Mutating a minibinder against a Weissella DUF806 protein

The target is a DUF806 family protein from Weissella.

Target sequence: MTPVEEIDNVVHSVFPDWQVYFYTIPEEVINNKNVTQVLITESNSDITTFGGNTFNEMAFGYRLQVFYGLDEENLIGKEITLYKALEAKEWHITDSQPRYLDISQTDGQQMIKNIEINKTLTLDELDQ

Starting binder sequence: GRFKISKEELVERYREVYGTDSRVEVVEIEVENMSRDVYFVKARFYDEDNDKTIDAAARVFLEN

Here is the predicted structure of the unmutated complex.
């Protein structure tokens, strides 16, 4: 299982109706403000692990951008739920930024939350 | 491509969304792709009249 597939599984384990995308959000759904969307991108290219890849381990860093659906409620509670689920799979939250608004339109501003997460995996774990 | 969003346009959208006529300027901009033809523009706004900083973002579509 790839690291990105594991993150996708974690998100859907707690929020099965959230949409999860890797690297880009398709243009045909990018403005769907009625569902929560999560965009996963690489953080600092930690996948390369050139200086620390001894002993069959690799560090993986990702940025998660959560674009909350307009009718999503209890954002703090949902963030706690997500973060605990990630930590239970040994994904450590290494950065958490204040929420901010998408002001693209004067009506219907989505709230956005960015976090960074990191996990170190052995090569044996990656082979599974 | 016709990627166009000026600092003035960002300020106007900020004013419309937050319902303010304060003197506001964009002090930082961070741009990244969300898709091939869509940019995510995160801007840091400084509200001079209230001496505060607020981050907000806009999605900017390129025309082909």
């Amino acid at each position: 299982m790839t690291p990105v597939e594991e993150i996708d599984n974690v998100v859907h384990s707690v929020f099965p109706d959230w949409q999860v995308y890797f690297y880009t959000i398709p243009e045909e759904v990018i403005n769907n403000k009625n569902v929560t969307q999560v965009l996963i991108t690489e953080s600092n290219s930690d996948i390369t692990t050139f200086g620390g890849n001894t002993f069959n381990e690799m560090a993986f860093g990702y940025r998660l951008q959560v674009f909350y659906g307009l009718d999503e409620e209890n954002l703090i509670g949902k963030e706690i739920t997500l973060y605990k689920a990630l930590e239970a799979k040994e994904w450590h939250i290494t950065d958490s930024q204040p929420r901010y608004l998408d002001i693209s339109q004067t009506d219907g501003q989505q709230m956005i939350k960015n976090i960074e997460i990191n996990k170190t995996l052995t090569l044996d774990e990656l082979d599974q | 491509g016709r990627f166009k969003i000026s600092k003035e346009e960002l300020v106007e959208r900020y004013r419309e969304v937050y319902g303010t006529d304060s003197r506001v300027e964009v002090v930082e901009i961070e741009v990244e792709n969300m898709s091939r033809d869509v940019y995510f523009v995160k801007a840091r706004f400084y509200d001079e009249d209230n001496d505060k900083t607020i981050d907000a973002a806009a999605r900017v579509f390129l025309e082909n």

Every structure and every change in binding described here is a computational prediction, not an experimental observation.

Problem: Does A to I at binder position 58 disrupt association with the target?

Solution: No, association is predicted to be promoted. On the binder's third strand, alanine only grazes target D102 and S104, whereas isoleucine rests against I103 and S104, probably filling unused space. This mutant becomes the parent, the best design so far and the base for further mutations.

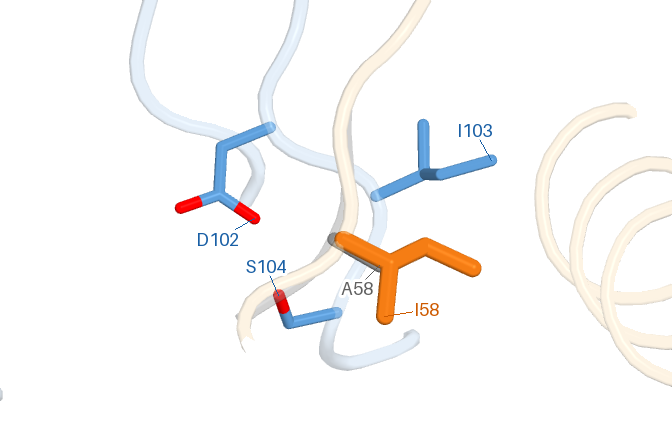
A to I at position 58 beside target D102, I103 and S104, with the old side chain gray, the new one orange and target residues blue. The close-ups each come from a single predicted structure, whose polar contacts are dashed; the description keeps to bonds found in a majority of the models.

Problem: If the parent carries E to S at position 32, does it lose grip on the target?

Solution: No, its predicted grip tightens. The first-strand glutamate forms a salt bridge with target R63, while serine has no lasting contact, so the gain is not obvious from the contacts. Binder E30 pairs with R63 in this mutant, which may make a second acid unnecessary. This is the new parent.

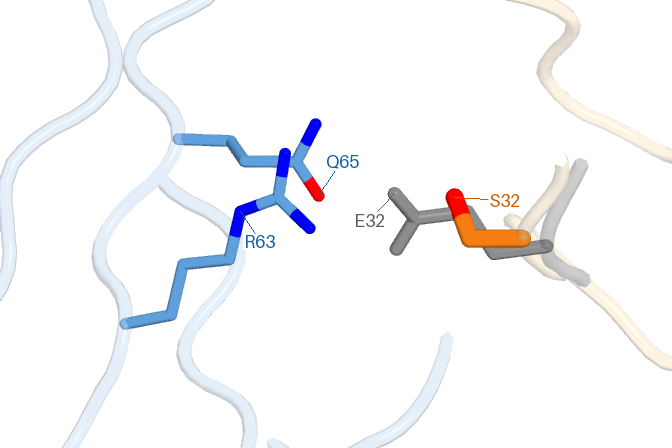
E to S at position 32, with target R63 and Q65.

Problem: What does M to F at position 34 do to complex formation?

Solution: Complex formation is predicted to be disfavoured. Methionine lies against target I30 and F67 and shares a backbone hydrogen bond with I25. Phenylalanine also reaches target L39, but that bond disappears, as does the contact of binder F61 with target I30. The rigid ring may fit this hydrophobic patch only by displacing the backbone. The parent stays.

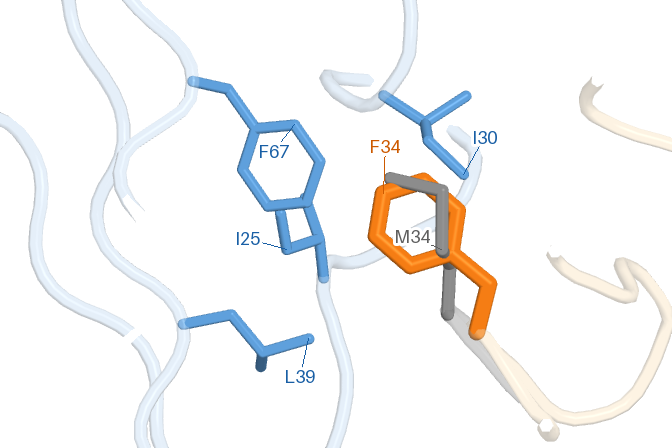
M to F at position 34, with target I25, I30, L39 and F67.

Problem: Does F to Q at position 61 disrupt association?

Solution: No, predicted association is essentially unaffected. Phenylalanine leans on target I30, while glutamine merely brushes E27, and binder K42 loses a hydrogen bond to target Q97. Neither lost contact seems essential. The parent keeps F61.

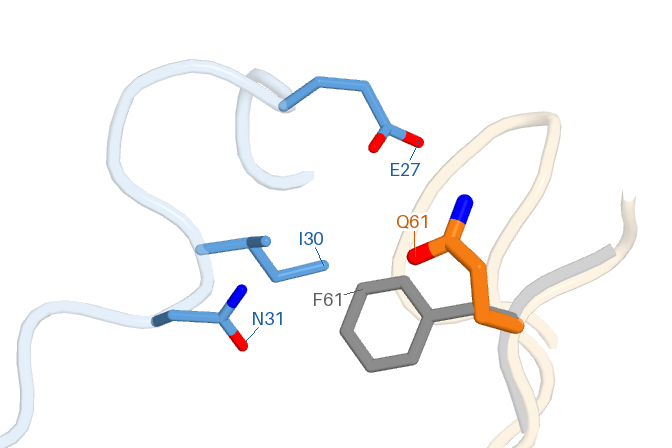
F to Q at position 61, with target E27, I30 and N31.

Problem: With S to F at position 35, does the binder lose grip?

Solution: Yes, its modelled grip loosens. Serine sits lightly beside target T24, I25, E27 and I30, whereas phenylalanine presses on P26 and E27. A bulky nonpolar ring may be a poor neighbour for a carboxylate that prefers water. Serine stays.

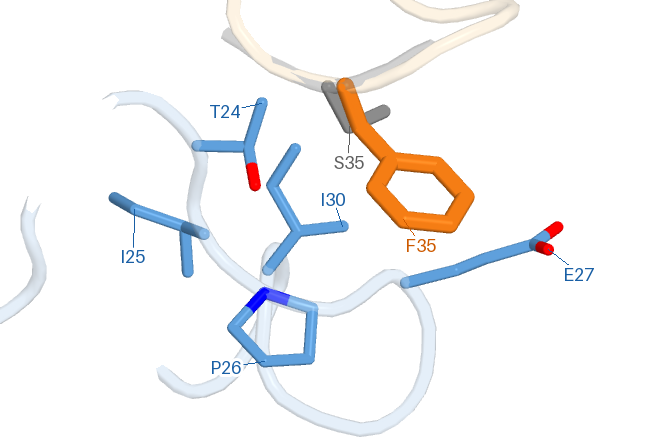
S to F at position 35, with target T24, I25, P26, E27 and I30.

Problem: How does A to L at position 57 affect complex formation?

Solution: It is predicted to be strongly disfavoured. Alanine touches target Y100 while its backbone hydrogen bonds to those of L101 and I103. Leucine keeps all this and adds target D102 and I112, but binder F40 loses target Y100, binder M34 loses F67, and binder V17 loses T106. The larger side chain probably wedges other contacts apart, and it is not kept.

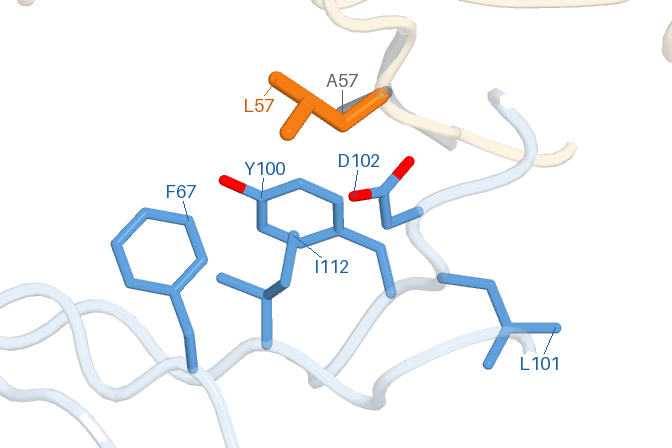
A to L at position 57, with target F67, Y100, L101, D102 and I112.

Problem: Do V to A at position 38, F to V at 40, A to K at 57 and R to T at 59 together disrupt association?

Solution: Yes, predicted association is severely disrupted, and the parent stands. The mutant cannot be placed reliably, so only the old contacts offer clues. Binder V38 meets target E27 and I30, and binder F40 covers target F67, Y100 and I112. Binder R59 forms a salt bridge with target D102 and hydrogen bonds with I30, S104 and Q110. Shrinking all three while crowding position 57 plausibly undoes much of the interface, though no single mutation can be blamed.

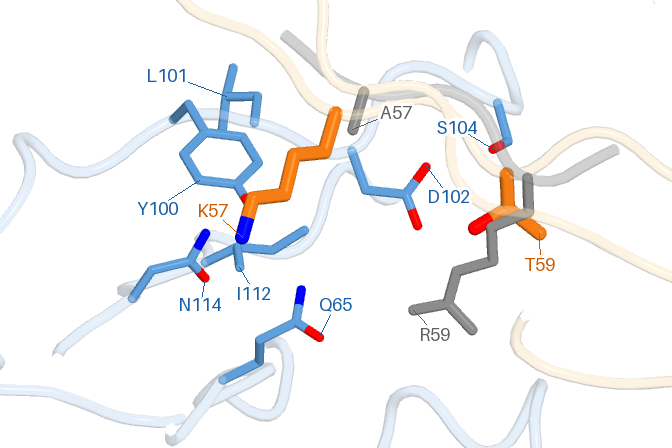
R to T at position 59 and A to K at 57, laid onto the parent's pose, with target Y100, L101, D102, S104 and I112.

Problem: Does a mutant with V to K at position 38 lose grip?

Solution: Yes, its grip is predicted to loosen greatly. On the second strand, valine contacts target E27 and I30. Lysine retains only I30, forming no salt bridge with E27, and binder F61 also parts from target I30. A compact nonpolar group seems to suit this spot better than a long charged one. Valine stays.

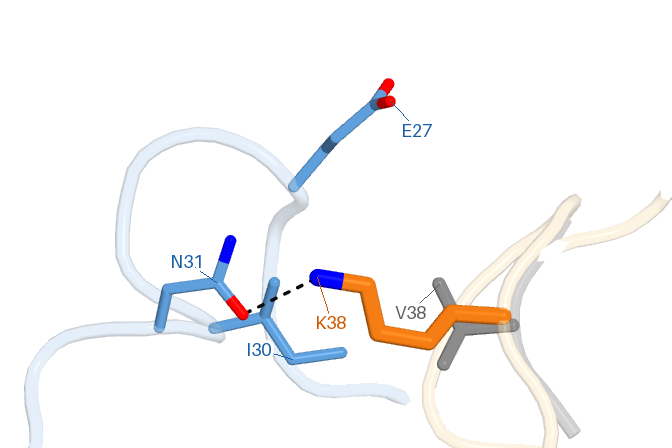
V to K at position 38, with target E27, I30 and N31.

Problem: What happens to complex formation with Y to F at position 14, Y to R at 18, A to G at 57 and F to E at 61?

Solution: It is predicted to be disfavoured. In the binder's helix, F14 gains a firmer contact with target I103, but R18 hardly reaches target L101, where tyrosine rests in the parent. Glycine keeps the backbone bonds but gives up target Y100, and glutamate gives up target I30. The lost packing may outweigh the gain, although the mutations cannot be separated. None is kept.

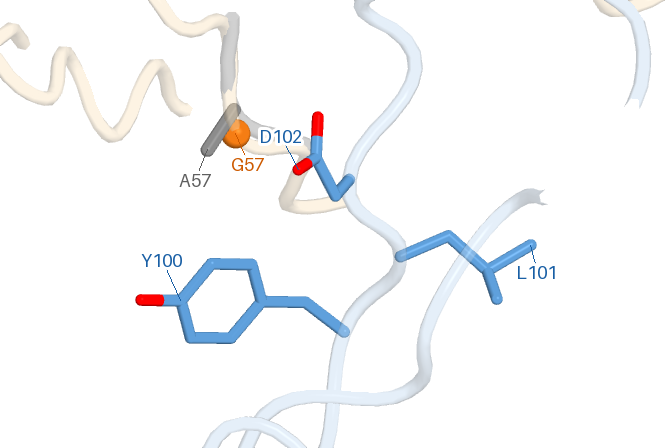
A to G at position 57, with target Y100, L101 and D102.

Problem: Does R to P at position 59 disrupt association?

Solution: Yes, severe disruption is predicted, and no trustworthy arrangement of the complex emerges. Proline cannot reproduce arginine's salt bridge to target D102 or its hydrogen bonds to Q110 and the I30 backbone. It also lacks a backbone NH and fits strands poorly, which may endanger the bond to target S104. Arginine stays.

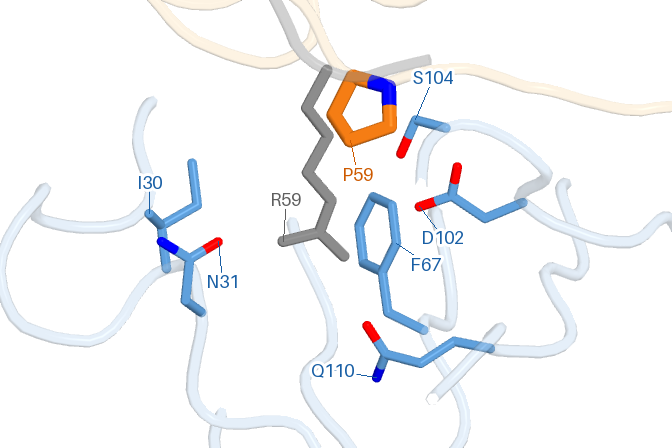
R to P at position 59, with target I30, D102, S104 and Q110.

Problem: Given R to E at position 13, F to V at 45, A to L at 56 and R to E at 59, does the binder lose grip?

Solution: Yes, its expected grip loosens greatly, again without a dependable structure. In the parent, R13 and A56 lie against target I103, F45 skims it, and R13 bonds to the target S104 backbone. Glutamate at 59 would face the like charge of target D102, one plausible cause among several. The parent is unchanged.

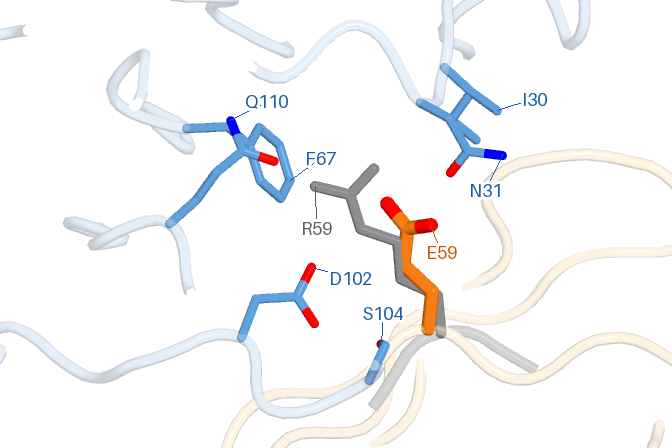
R to E at position 59, laid onto the parent's pose, with target I30, D102, S104 and Q110.

Problem: How does complex formation respond to N to W at position 33, V to F at 38, K to Y at 42 and R to W at 59?

Solution: It is predicted to be strongly disfavoured. Binder W33 finds no stable partner, F38 keeps valine's contacts, and Y42 holds target Y100 but not Q97. Binder W59 still bonds to target D102 and S104, yet lacks the salt bridge and the bonds to I30 and Q110. Binder M34 also loses its backbone bond to target I25. Aromatic bulk apparently cannot replace these polar links, and the set is dropped.

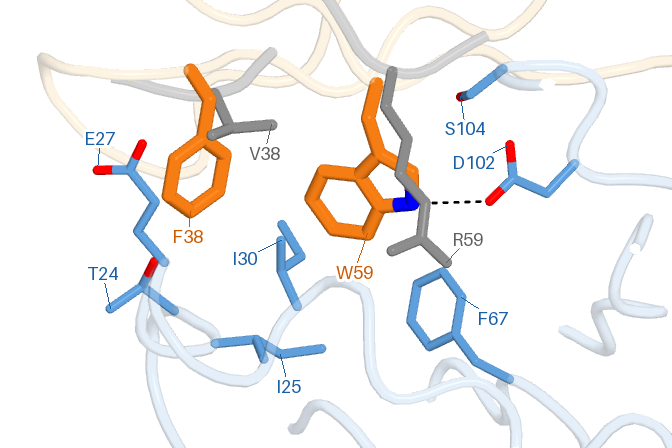
R to W at position 59 and V to F at 38, with target E27, I30, F67, D102 and S104.

Problem: Do S to E at position 32, M to P at 34, F to Y at 40 and I to A at 58 disrupt association?

Solution: Yes, predicted association suffers greatly. Two mutations reverse the earlier gains, with binder E32 taking target R63 from binder E30, and A58 making only faint contact. Proline preserves methionine's contacts, but binder Y40 leaves target F67, Y100 and I112 to hydrogen bond with D102. Abandoning that hydrophobic patch may add to the cost of the reversals. The parent stands.

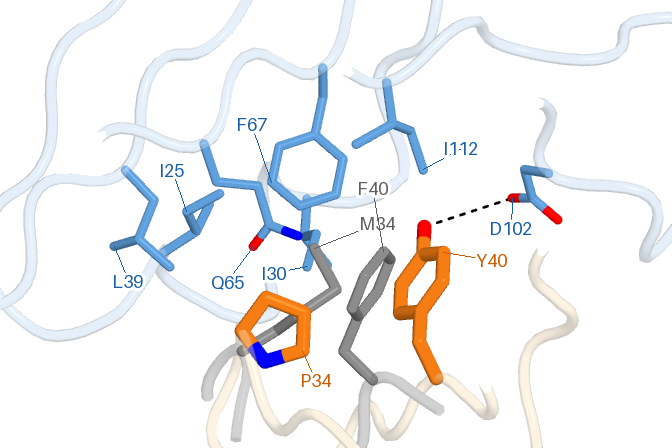
M to P at position 34 and F to Y at 40, with target I25, I30, F67, D102 and I112.

Problem: If the mutation is S to T at position 35, does the binder lose grip?

Solution: Yes, its computed grip loosens. Threonine settles against target E27 and I30, but binder F61 loses I30 and binder K42 loses its bond to target Q97. Together with the phenylalanine result, this suggests little room for anything larger than serine, which stays.

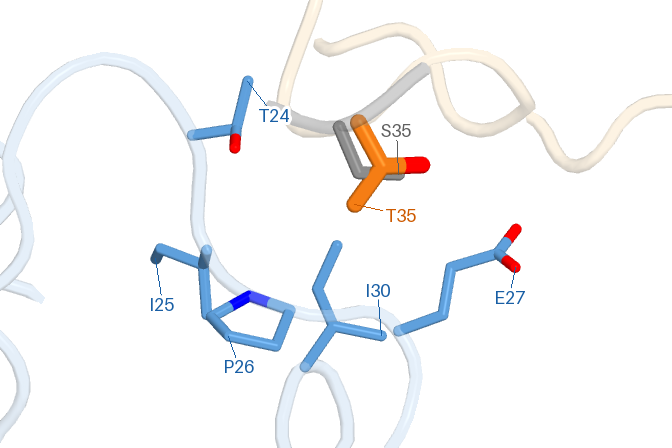
S to T at position 35, with target T24, I25, P26, E27 and I30.

Problem: What does F to Y at position 61 do to complex formation?

Solution: It is predicted to leave complex formation about the same. Tyrosine exchanges contact with target I30 for a hydrogen bond to N31, while binder V17 and K42 lose their links to target T106 and Q97, respectively. Gains and losses may cancel, and the parent is retained.

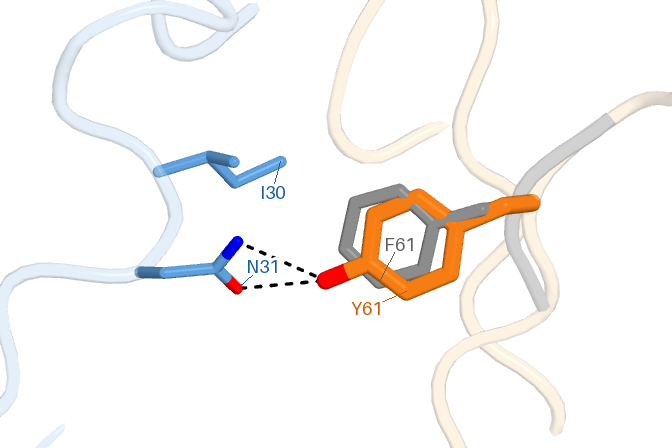
F to Y at position 61, with target I30 and N31.

Problem: Do R to Q at position 13, N to R at 33, M to I at 34 and F to Y at 61 disrupt association?

Solution: No, association is predicted to be promoted. Binder Q13 hydrogen bonds to the target backbone at I103 as well as S104. Binder I34 adds target L39 to I30 and F67 and, unlike phenylalanine, keeps the backbone bond with I25. Binder R33 remains peripheral, and Y61 bonds to target N31. Since Y61 alone is neutral, the gain probably needs at least one of the others, but none is isolated. All four pass into the new parent.

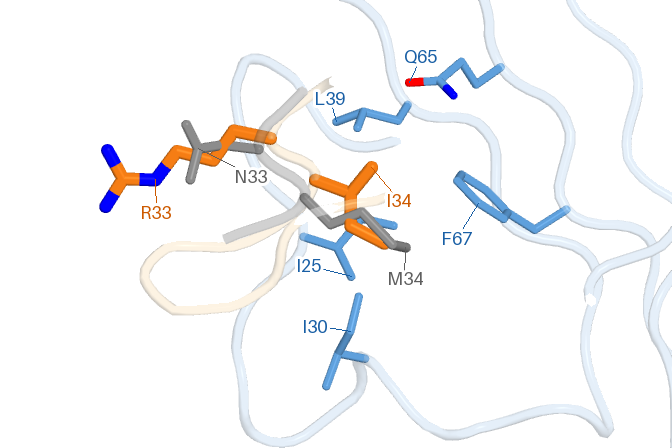
M to I at position 34 and N to R at 33, with target I25, I30, L39, Q65 and F67.

Problem: With K to H at position 42, does this parent lose grip?

Solution: No, its predicted grip stays about the same. Both side chains lie against target Y100, so the contact seems not to need lysine's full charge. Lysine stays.

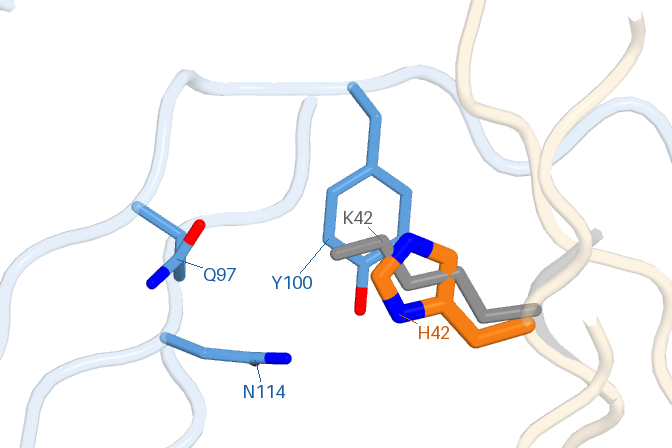
K to H at position 42, with target Q97, Y100 and N114.

Problem: How does D to E at position 55 affect complex formation?

Solution: Little change is predicted. Aspartate rests on target Y100, while the longer glutamate only skirts Y100 and L101, suggesting that this contact contributes little. Aspartate stays.

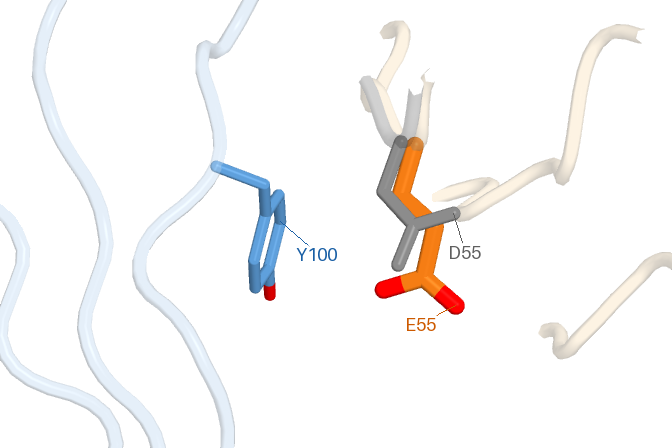
D to E at position 55, with target Y100.

The best design overall is this last parent, which is predicted to bind far better than the start and has a confidently modelled interface. It carries R to Q at position 13, E to S at 32, N to R at 33, M to I at 34, A to I at 58 and F to Y at 61.

Final binder sequence: GRFKISKEELVEQYREVYGTDSRVEVVEIEVSRISRDVYFVKARFYDEDNDKTIDAAIRVYLEN

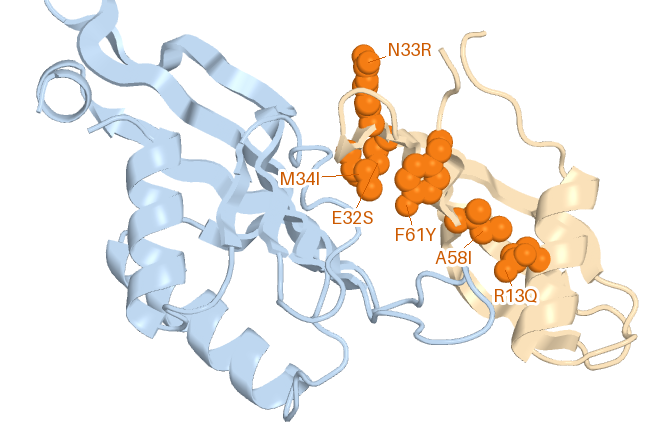
The whole final complex, with the target pale blue, the binder pale orange and side chains that differ from the start as orange spheres.

What, then, does this target want? The predictions favour a third strand that pairs with the target backbone at L101, I103 and S104. That strand does best with a small alanine at 57, a hydrophobic isoleucine at 58 against target I103, and arginine at 59 to link target D102, Q110 and the I30 backbone. Around it, they favour nonpolar side chains: phenylalanine at 40 over target F67, Y100 and I112, and isoleucine or methionine at 34 with the backbone bond to target I25 intact. The binder's helix covers target I103 with Q13, V17 and Y18. Serine is preferred at 32 and 35, and valine at 38, although that valine has no clear target contact in the final model. Positions 42, 55 and 61 tolerate the single mutations tried.

The predictions argue against replacing binder R59, enlarging 35 or 57, or placing phenylalanine at 34, lysine at 38 or glutamate at 32. An added contact is no guarantee of better predicted binding, especially when it costs contacts elsewhere.